# Nanobody variants against beta-phosphoglucomutase

A phenylalanine on a helix near the C-terminus of bacterial beta-phosphoglucomutase marked this site, its ring facing the nanobody's CDR1 and CDR3. All structures and binding outcomes here came from computational predictions, and none was measured.

Target sequence: MSNSIFRTDIQKLFPELPIEGAIFDLDGVLTDTSELHYLAWKKLADEEMIDFSRKDNEALRGIPRRESLLLILKNKEVSEIQIQEMMARKNKNYVESISTLTSKDLLPGAQKLLESFKNGGIKIALGSASKNARSVINNLGIAHFFDAVADGESVVHQKPAPDLFLYAAKRIGVQPSKCVVFEDAAAGIDAAQAAGMWAIGIGPQTRFSTAHIICKNLRGLTLKKISFLLTRVSGT

Starting nanobody: QLQLVESGGGLVQAGGSMRLSCAASGTFSIYVMGWHRQAPGKQRELVAKILDDITAYDDSVKGRFTISRDNTKNTVYLQMNSLKVEDTAVYYCAARLSFDSPRLYWGQGTQVTVSS

In silico complex, binder last:
Amino acid sequence: MSNSIFRTDIQKLFPELPIEGAIFDLDGVLTDTSELHYLAWKKLADEEMIDFSRKDNEALRGIPRRESLLLILKNKEVSEIQIQEMMARKNKNYVESISTLTSKDLLPGAQKLLESFKNGGIKIALGSASKNARSVINNLGIAHFFDAVADGESVVHQKPAPDLFLYAAKRIGVQPSKCVVFEDAAAGIDAAQAAGMWAIGIGPQTRFSTAHIICKNLRGLTLKKISFLLTRVSGT
Amino acid sequence: QLQLVESGGGLVQAGGSMRLSCAASGTFSIYVMGWHRQAPGKQRELVAKILDDITAYDDSVKGRFTISRDNTKNTVYLQMNSLKVEDTAVYYCAARLSFDSPRLYWGQGTQVTVSS
Repeated sequence: MSNSIFRTDIQKLFPELPIEGAIFDLDGVLTDTSELHYLAWKKLADEEMIDFSRKDNEALRGIPRRESLLLILKNKEVSEIQIQEMMARKNKNYVESISTLTSKDLLPGAQKLLESFKNGGIKIALGSASKNARSVINNLGIAHFFDAVADGESVVHQKPAPDLFLYAAKRIGVQPSKCVVFEDAAAGIDAAQAAGMWAIGIGPQTRFSTAHIICKNLRGLTLKKISFLLTRVSGT
Repeated sequence: QLQLVESGGGLVQAGGSMRLSCAASGTFSIYVMGWHRQAPGKQRELVAKILDDITAYDDSVKGRFTISRDNTKNTVYLQMNSLKVEDTAVYYCAARLSFDSPRLYWGQGTQVTVSS
């Protein structure tokens, strides 16, 4: 059954749809890769006989890879050659862990929301800073939903600059004002606003000062609900 | 019949904060609750709405206002921070019982006045 029948039903409720494109961040929206980074560091630490816990991993937040390794090593003396090898080995461990992803690693509601948009004729793009984004969505079994992928190699200026999302919108052929962005980070919400797009924050209310819609998670979200929440049509 | 009762309005200095409350009568299942406002000489306009745990905000208030809901008390709240003179209006609570129903239920309104 064609998308035109489904769009007709939605058009009865919304004579003009508020969105024509959806752009999804990957991390914290469709899946959680922070655990994969932890496991990659943990594997390296175990191989080097260094204690490394989830509490230790929290101290690495926002720290570049090299500086993260130095924190893990503490006072252990290693050569620059050893540092480069360890960073490469961590990256290899991370890339290997991506290969173990399955659809079970999707965050709740992600697949159903993508299905809802696809069935509603909404163009779908990925907007991720990750260079591994294509591999991740392939392994999650959701690559077929995406009309375009904007990843870490697509633009020079990263979030909170709008470049990544503007590139994604161009690739799906949708005007920014008809796009909605799904993000779990304030910098990404800022990027969406700077791009002139609708922004939906996934997470706690206090994180998102500029988001148009704030959701705890994707569970239960549909095109109908989002269209209703974005429209100013009478009905609260 | 569903009744909505607003409280918490009054006079506040610019830059200040205020919290509005709206209690819904009975044990009705309410799909969407929200706040609208009507400034002198203007049309009533949406401020914020909440559906389940999902919140939506008008551009003029996002980042300053927070809508929340206590389903156990069938009550919706509007926390208003960094208030501006332009926020002066009568604030109305509104409710919709189902997604497909056109019927809106309105409270009587509570005045919010922001002085410079």

Numbering is sequential along each chain and follows no antibody scheme. Each variant was made from the reference, the best design up to that point, beginning with the starting nanobody. All edited residues belonged to the binder.

## I54→V and R96→H

I54 in CDR2 rested against target C215 and L229. R96 in CDR3 touched target F228 and hydrogen-bonded to the G235 backbone. When these edits were introduced, predicted binding was greatly weakened, and no reliable complex emerged. Both side chains became shorter and may have fallen short of their partners, but neither edit was isolated.

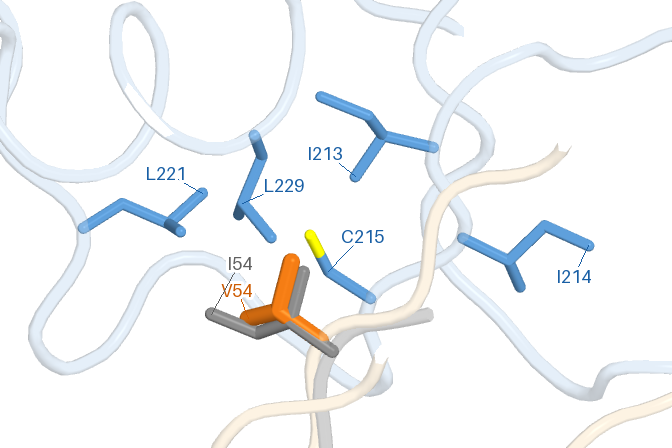
I54→V overlaid on the reference pose near target C215 and L229, with the old side chain gray, the new one orange and target residues blue. Dashes in these pictures mark polar contacts in a single prediction; the text goes by what most predictions agree on, which may be fewer bonds.

## R96→K and L104→F

R96 contacted target F228 and G235, while L104 in CDR3 only grazed S234 and T236. Predicted binding, given these edits, stayed about level, and the reference was kept. K96 retained F228 but lost G235, and F104 reached target F228 and V233. The added nonpolar contact may have offset the lost hydrogen bond.

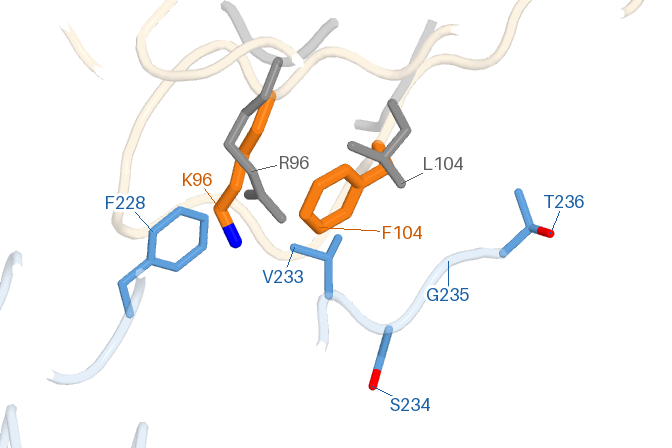
R96→K and L104→F beside target F228, V233 and G235.

## D52→E and F99→L

D52 in CDR2 formed a salt bridge with target K225, and F99 in CDR3 lay against L13, K224 and F228. With both edits, modelled binding improved, and this variant became the reference.

E52 kept the bridge, and L99 kept K224 and F228. Binder K49 now packed against F228, while binder D59 and D100 gained salt bridges to target R232 and K224, respectively. The longer acid or the smaller hydrophobic residue may have let the loops settle more favorably.

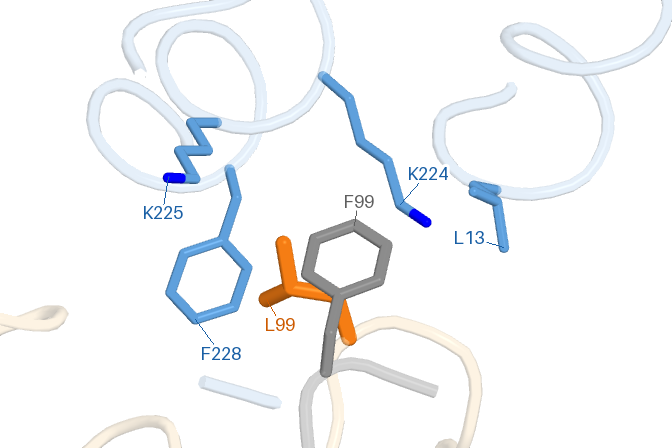
F99→L among target L13, K224 and F228.

## I54→Y

I54 sat among target C215, L221 and L229. The computed result for tyrosine was much weaker binding, with no dependable placement of the nanobody. This nonpolar patch probably lacked room for a large ring bearing a hydroxyl.

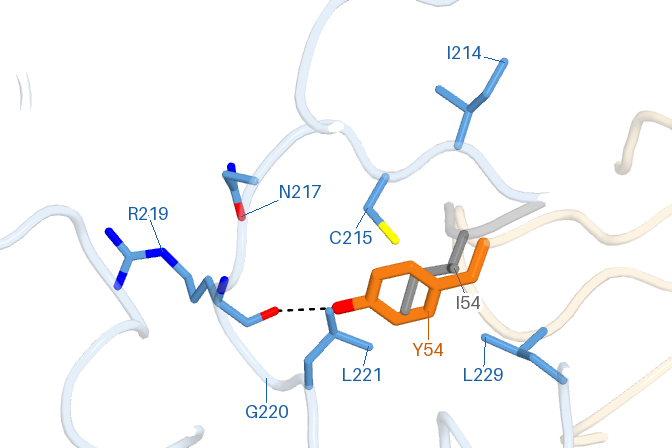
I54→Y near target C215, L221 and L229.

## L51→E and L104→E

L51 in CDR2 touched target K225, F228 and L229, and L104 lay against G235 and T236. The variant's predicted interaction lost much of its strength against the reference, and its geometry became uncertain. Burying a charge at position 51 was a plausible cost despite the nearby lysine, though E104 may also have contributed.

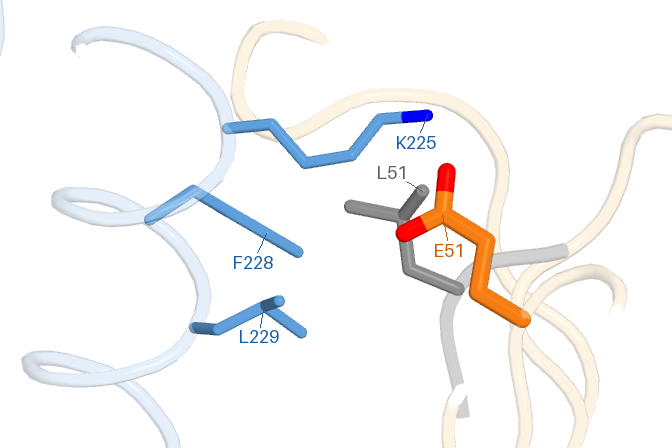
L51→E beside target K225, F228 and L229.

## V32→E and I54→E

V32 in CDR1 contacted target F228, and I54 occupied the patch around C215 and L229. When both glutamates were introduced, modelled binding was severely weakened, leaving no trustworthy arrangement. Either carboxylate would probably have had to shed water against a nonpolar surface.

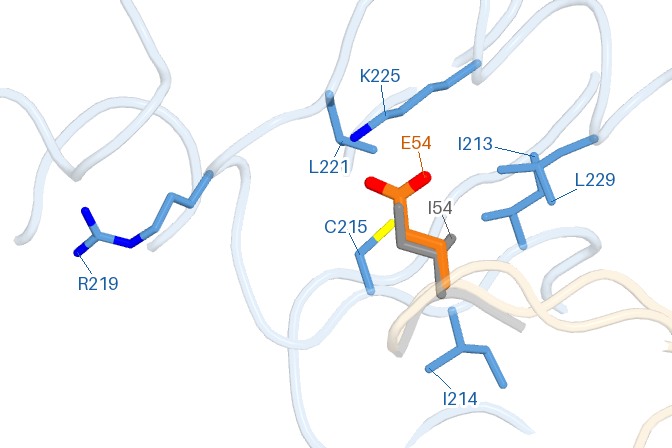
I54→E overlaid on the reference pose near target C215, L221 and L229.

## D100→Y

D100 in CDR3 paired with target K224. Predicted binding, given tyrosine there, dropped steeply, and the nanobody could not be placed with confidence. Loss of the salt bridge, the ring's bulk or an altered loop shape could each have been responsible.

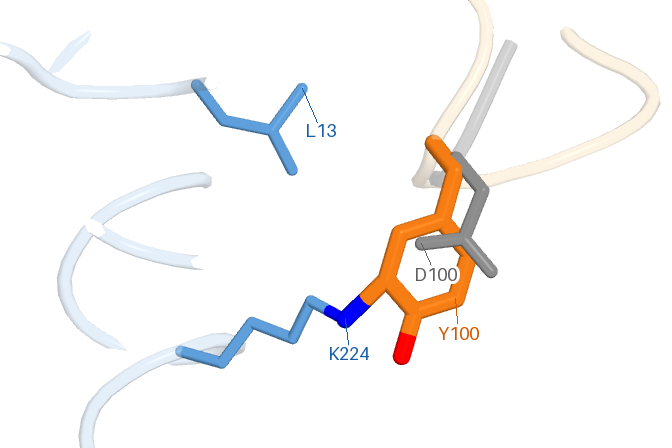
D100→Y near target L13 and K224.

## T55→I

T55 in CDR2 hydrogen-bonded to target Q205 and the I214 backbone. With isoleucine, computed binding held roughly steady, and the reference stayed unchanged. I55 kept the main-chain bond to I214 and packed against Q205, although some contacts elsewhere lapsed, including binder D58's bridge to target R232. Backbone pairing, which needs no hydroxyl, probably explained the tolerance.

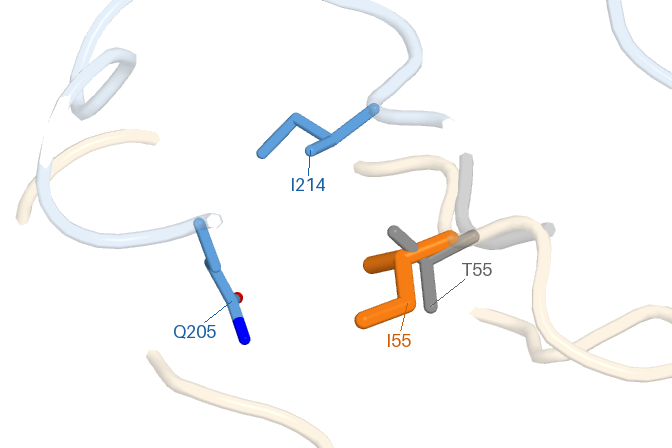
T55→I beside target Q205 and I214.

## E52→Y and D100→A

E52 and D100 formed salt bridges with target K225 and K224, respectively. The modelled interaction of this variant lost considerable strength against the reference and yielded no credible complex. Removing both acids likely left the adjacent lysines without partners, although the share of each edit was unknown.

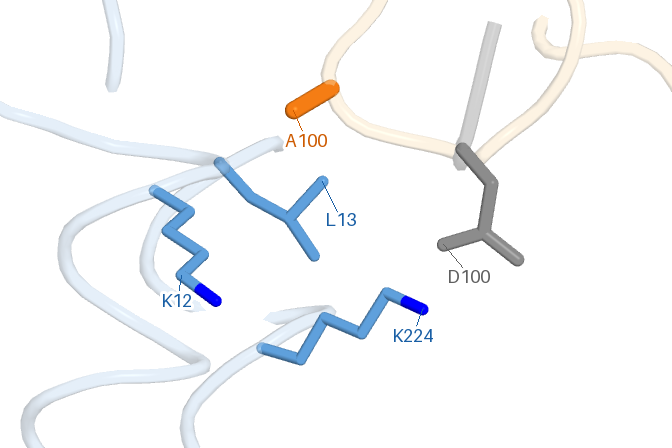
D100→A overlaid on the reference pose near target K12, L13 and K224.

## A56→N

A56 in CDR2 rested its methyl group against target L229. When asparagine was introduced, predicted binding was sharply weakened, and the binding mode was unresolved. A larger, polar amide probably fitted poorly into this close nonpolar contact.

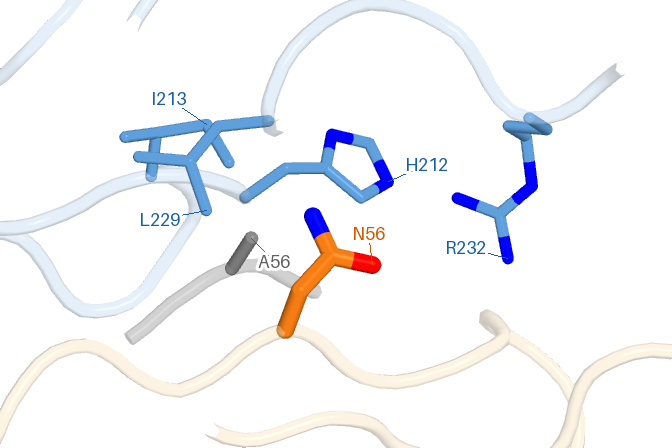
A56→N among target H212, I213, L229 and R232.

## R96→Q and D100→Y

R96 touched target F228 and hydrogen-bonded to the T236 backbone, while D100 paired with K224. Computed binding, given these edits, dropped far below the reference, with no reliable structure to inspect. D100→Y had done the same alone, so the result said little about glutamine.

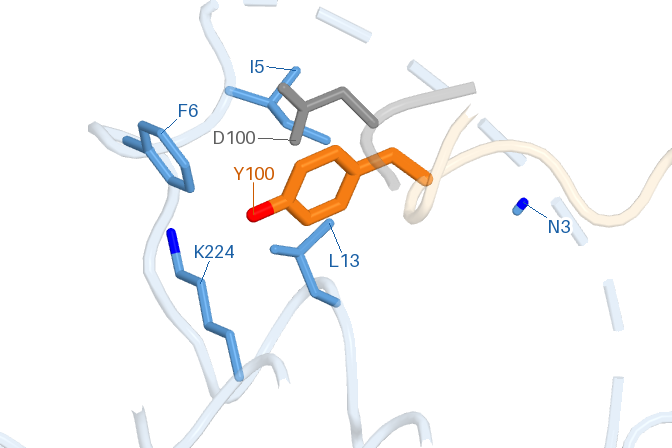
D100→Y near target F6, L13 and K224.

## V32→S

V32 leaned on target F228. With serine, predicted binding improved, and the edit was carried forward. S32 still touched the ring, binder Y31 joined it, and binder L99 reached target L13. Binder H36 and K49 lost contact with target T236, and D58 lost its bridge to R232. The smaller side chain may have let CDR1 fit more closely around F228.

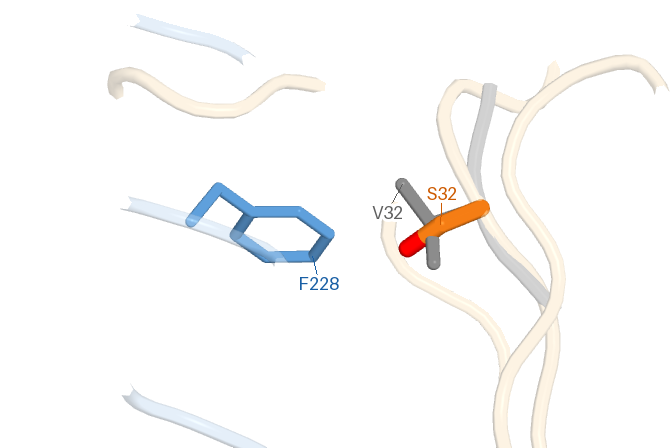
V32→S beside target F228.

## D58→Y and R96→Q

D58 in CDR2 now only brushed target V233. R96 touched target F228 but lay close to the similarly charged R232. The computed result for the pair was tighter binding, making this variant the reference.

Y58 lay against R232 and hydrogen-bonded to the target L229 backbone, while Q96 kept F228. Binder D59 traded its bond with target H212 for a bridge to R232, and binder L99 and W106 reached target F14 and G235, respectively. Both new packing and relief of charge repulsion may have helped.

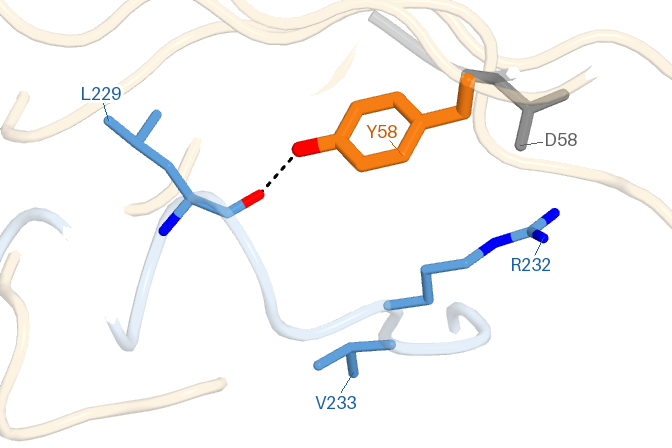
D58→Y beside target L229, R232 and V233.

## S32→K and D100→P

S32 contacted target F228, whereas D100 by now scarcely reached L13. The variant's predicted interaction was far weaker than that of the reference, and no convincing complex formed. Lysine may have crowded F228, or proline may have distorted CDR3.

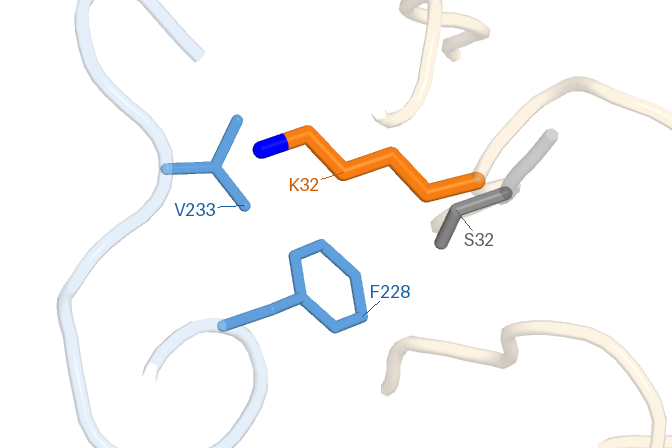
S32→K near target F228 and V233.

## E52→D and T55→I

E52 paired with target K225, and T55 hydrogen-bonded to Q205 and I214. When these edits were introduced, modelled binding was greatly weakened. D52 kept the salt bridge and I55 the backbone pairing, but both position 55 and binder T66 lost contact with Q205. These changes did not fully explain so large a drop. Since T55→I had been tolerated earlier, its effect may have depended on the shorter acid or the intervening edits.

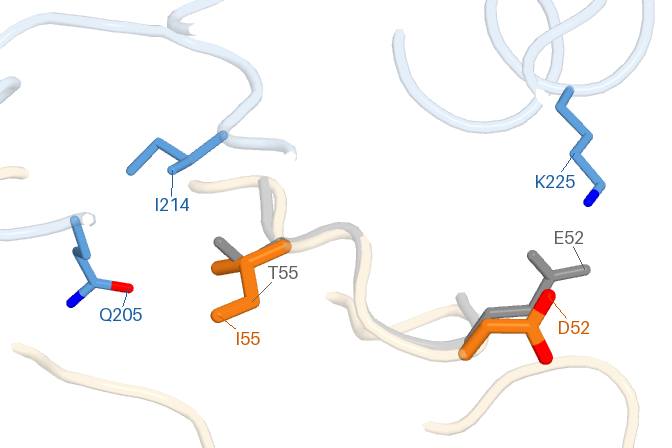
T55→I and E52→D with target Q205, I214 and K225.

## The resulting design

The best design carried V32→S, D52→E, D58→Y, R96→Q and F99→L. It had a confidently modelled interface and was predicted to bind far better than the start.

Final nanobody: QLQLVESGGGLVQAGGSMRLSCAASGTFSIYSMGWHRQAPGKQRELVAKILEDITAYYDSVKGRFTISRDNTKNTVYLQMNSLKVEDTAVYYCAAQLSLDSPRLYWGQGTQVTVSS

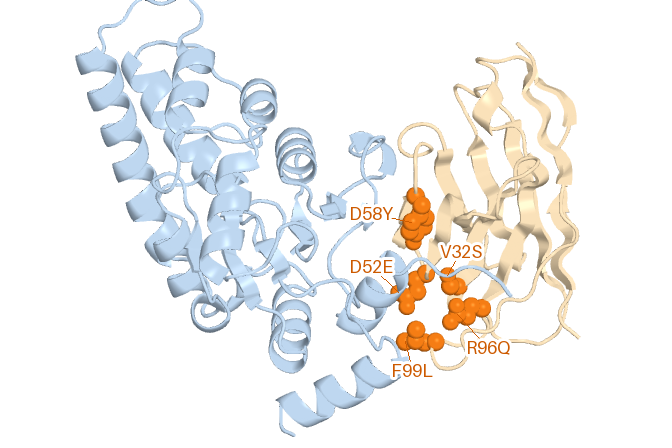
The final complex, with the target pale blue, the binder pale orange and side chains differing from the start as orange spheres.

## What the predictions favored

Around target F228, the predictions favored a small residue at binder position 32, along with Y31, a neutral Q96 and an aliphatic L99, though the last two arrived in paired edits. Against target L229 and its neighbors, they favored nonpolar L51 and I54 and a small A56. Binder T55 and Y57 supplied backbone pairing with target I214 and H212 and hydrogen bonds to Q205. The target's basic residues were best met by binder E52 at K225, and by aromatic Y58 and acidic D59 at R232.

The predictions disfavored tyrosine at 54 and asparagine at 56, as well as combinations placing charge at 32, 51 or 54. Every variant replacing D100 fared much worse, even after its salt bridge had lapsed, which argued for keeping that aspartate.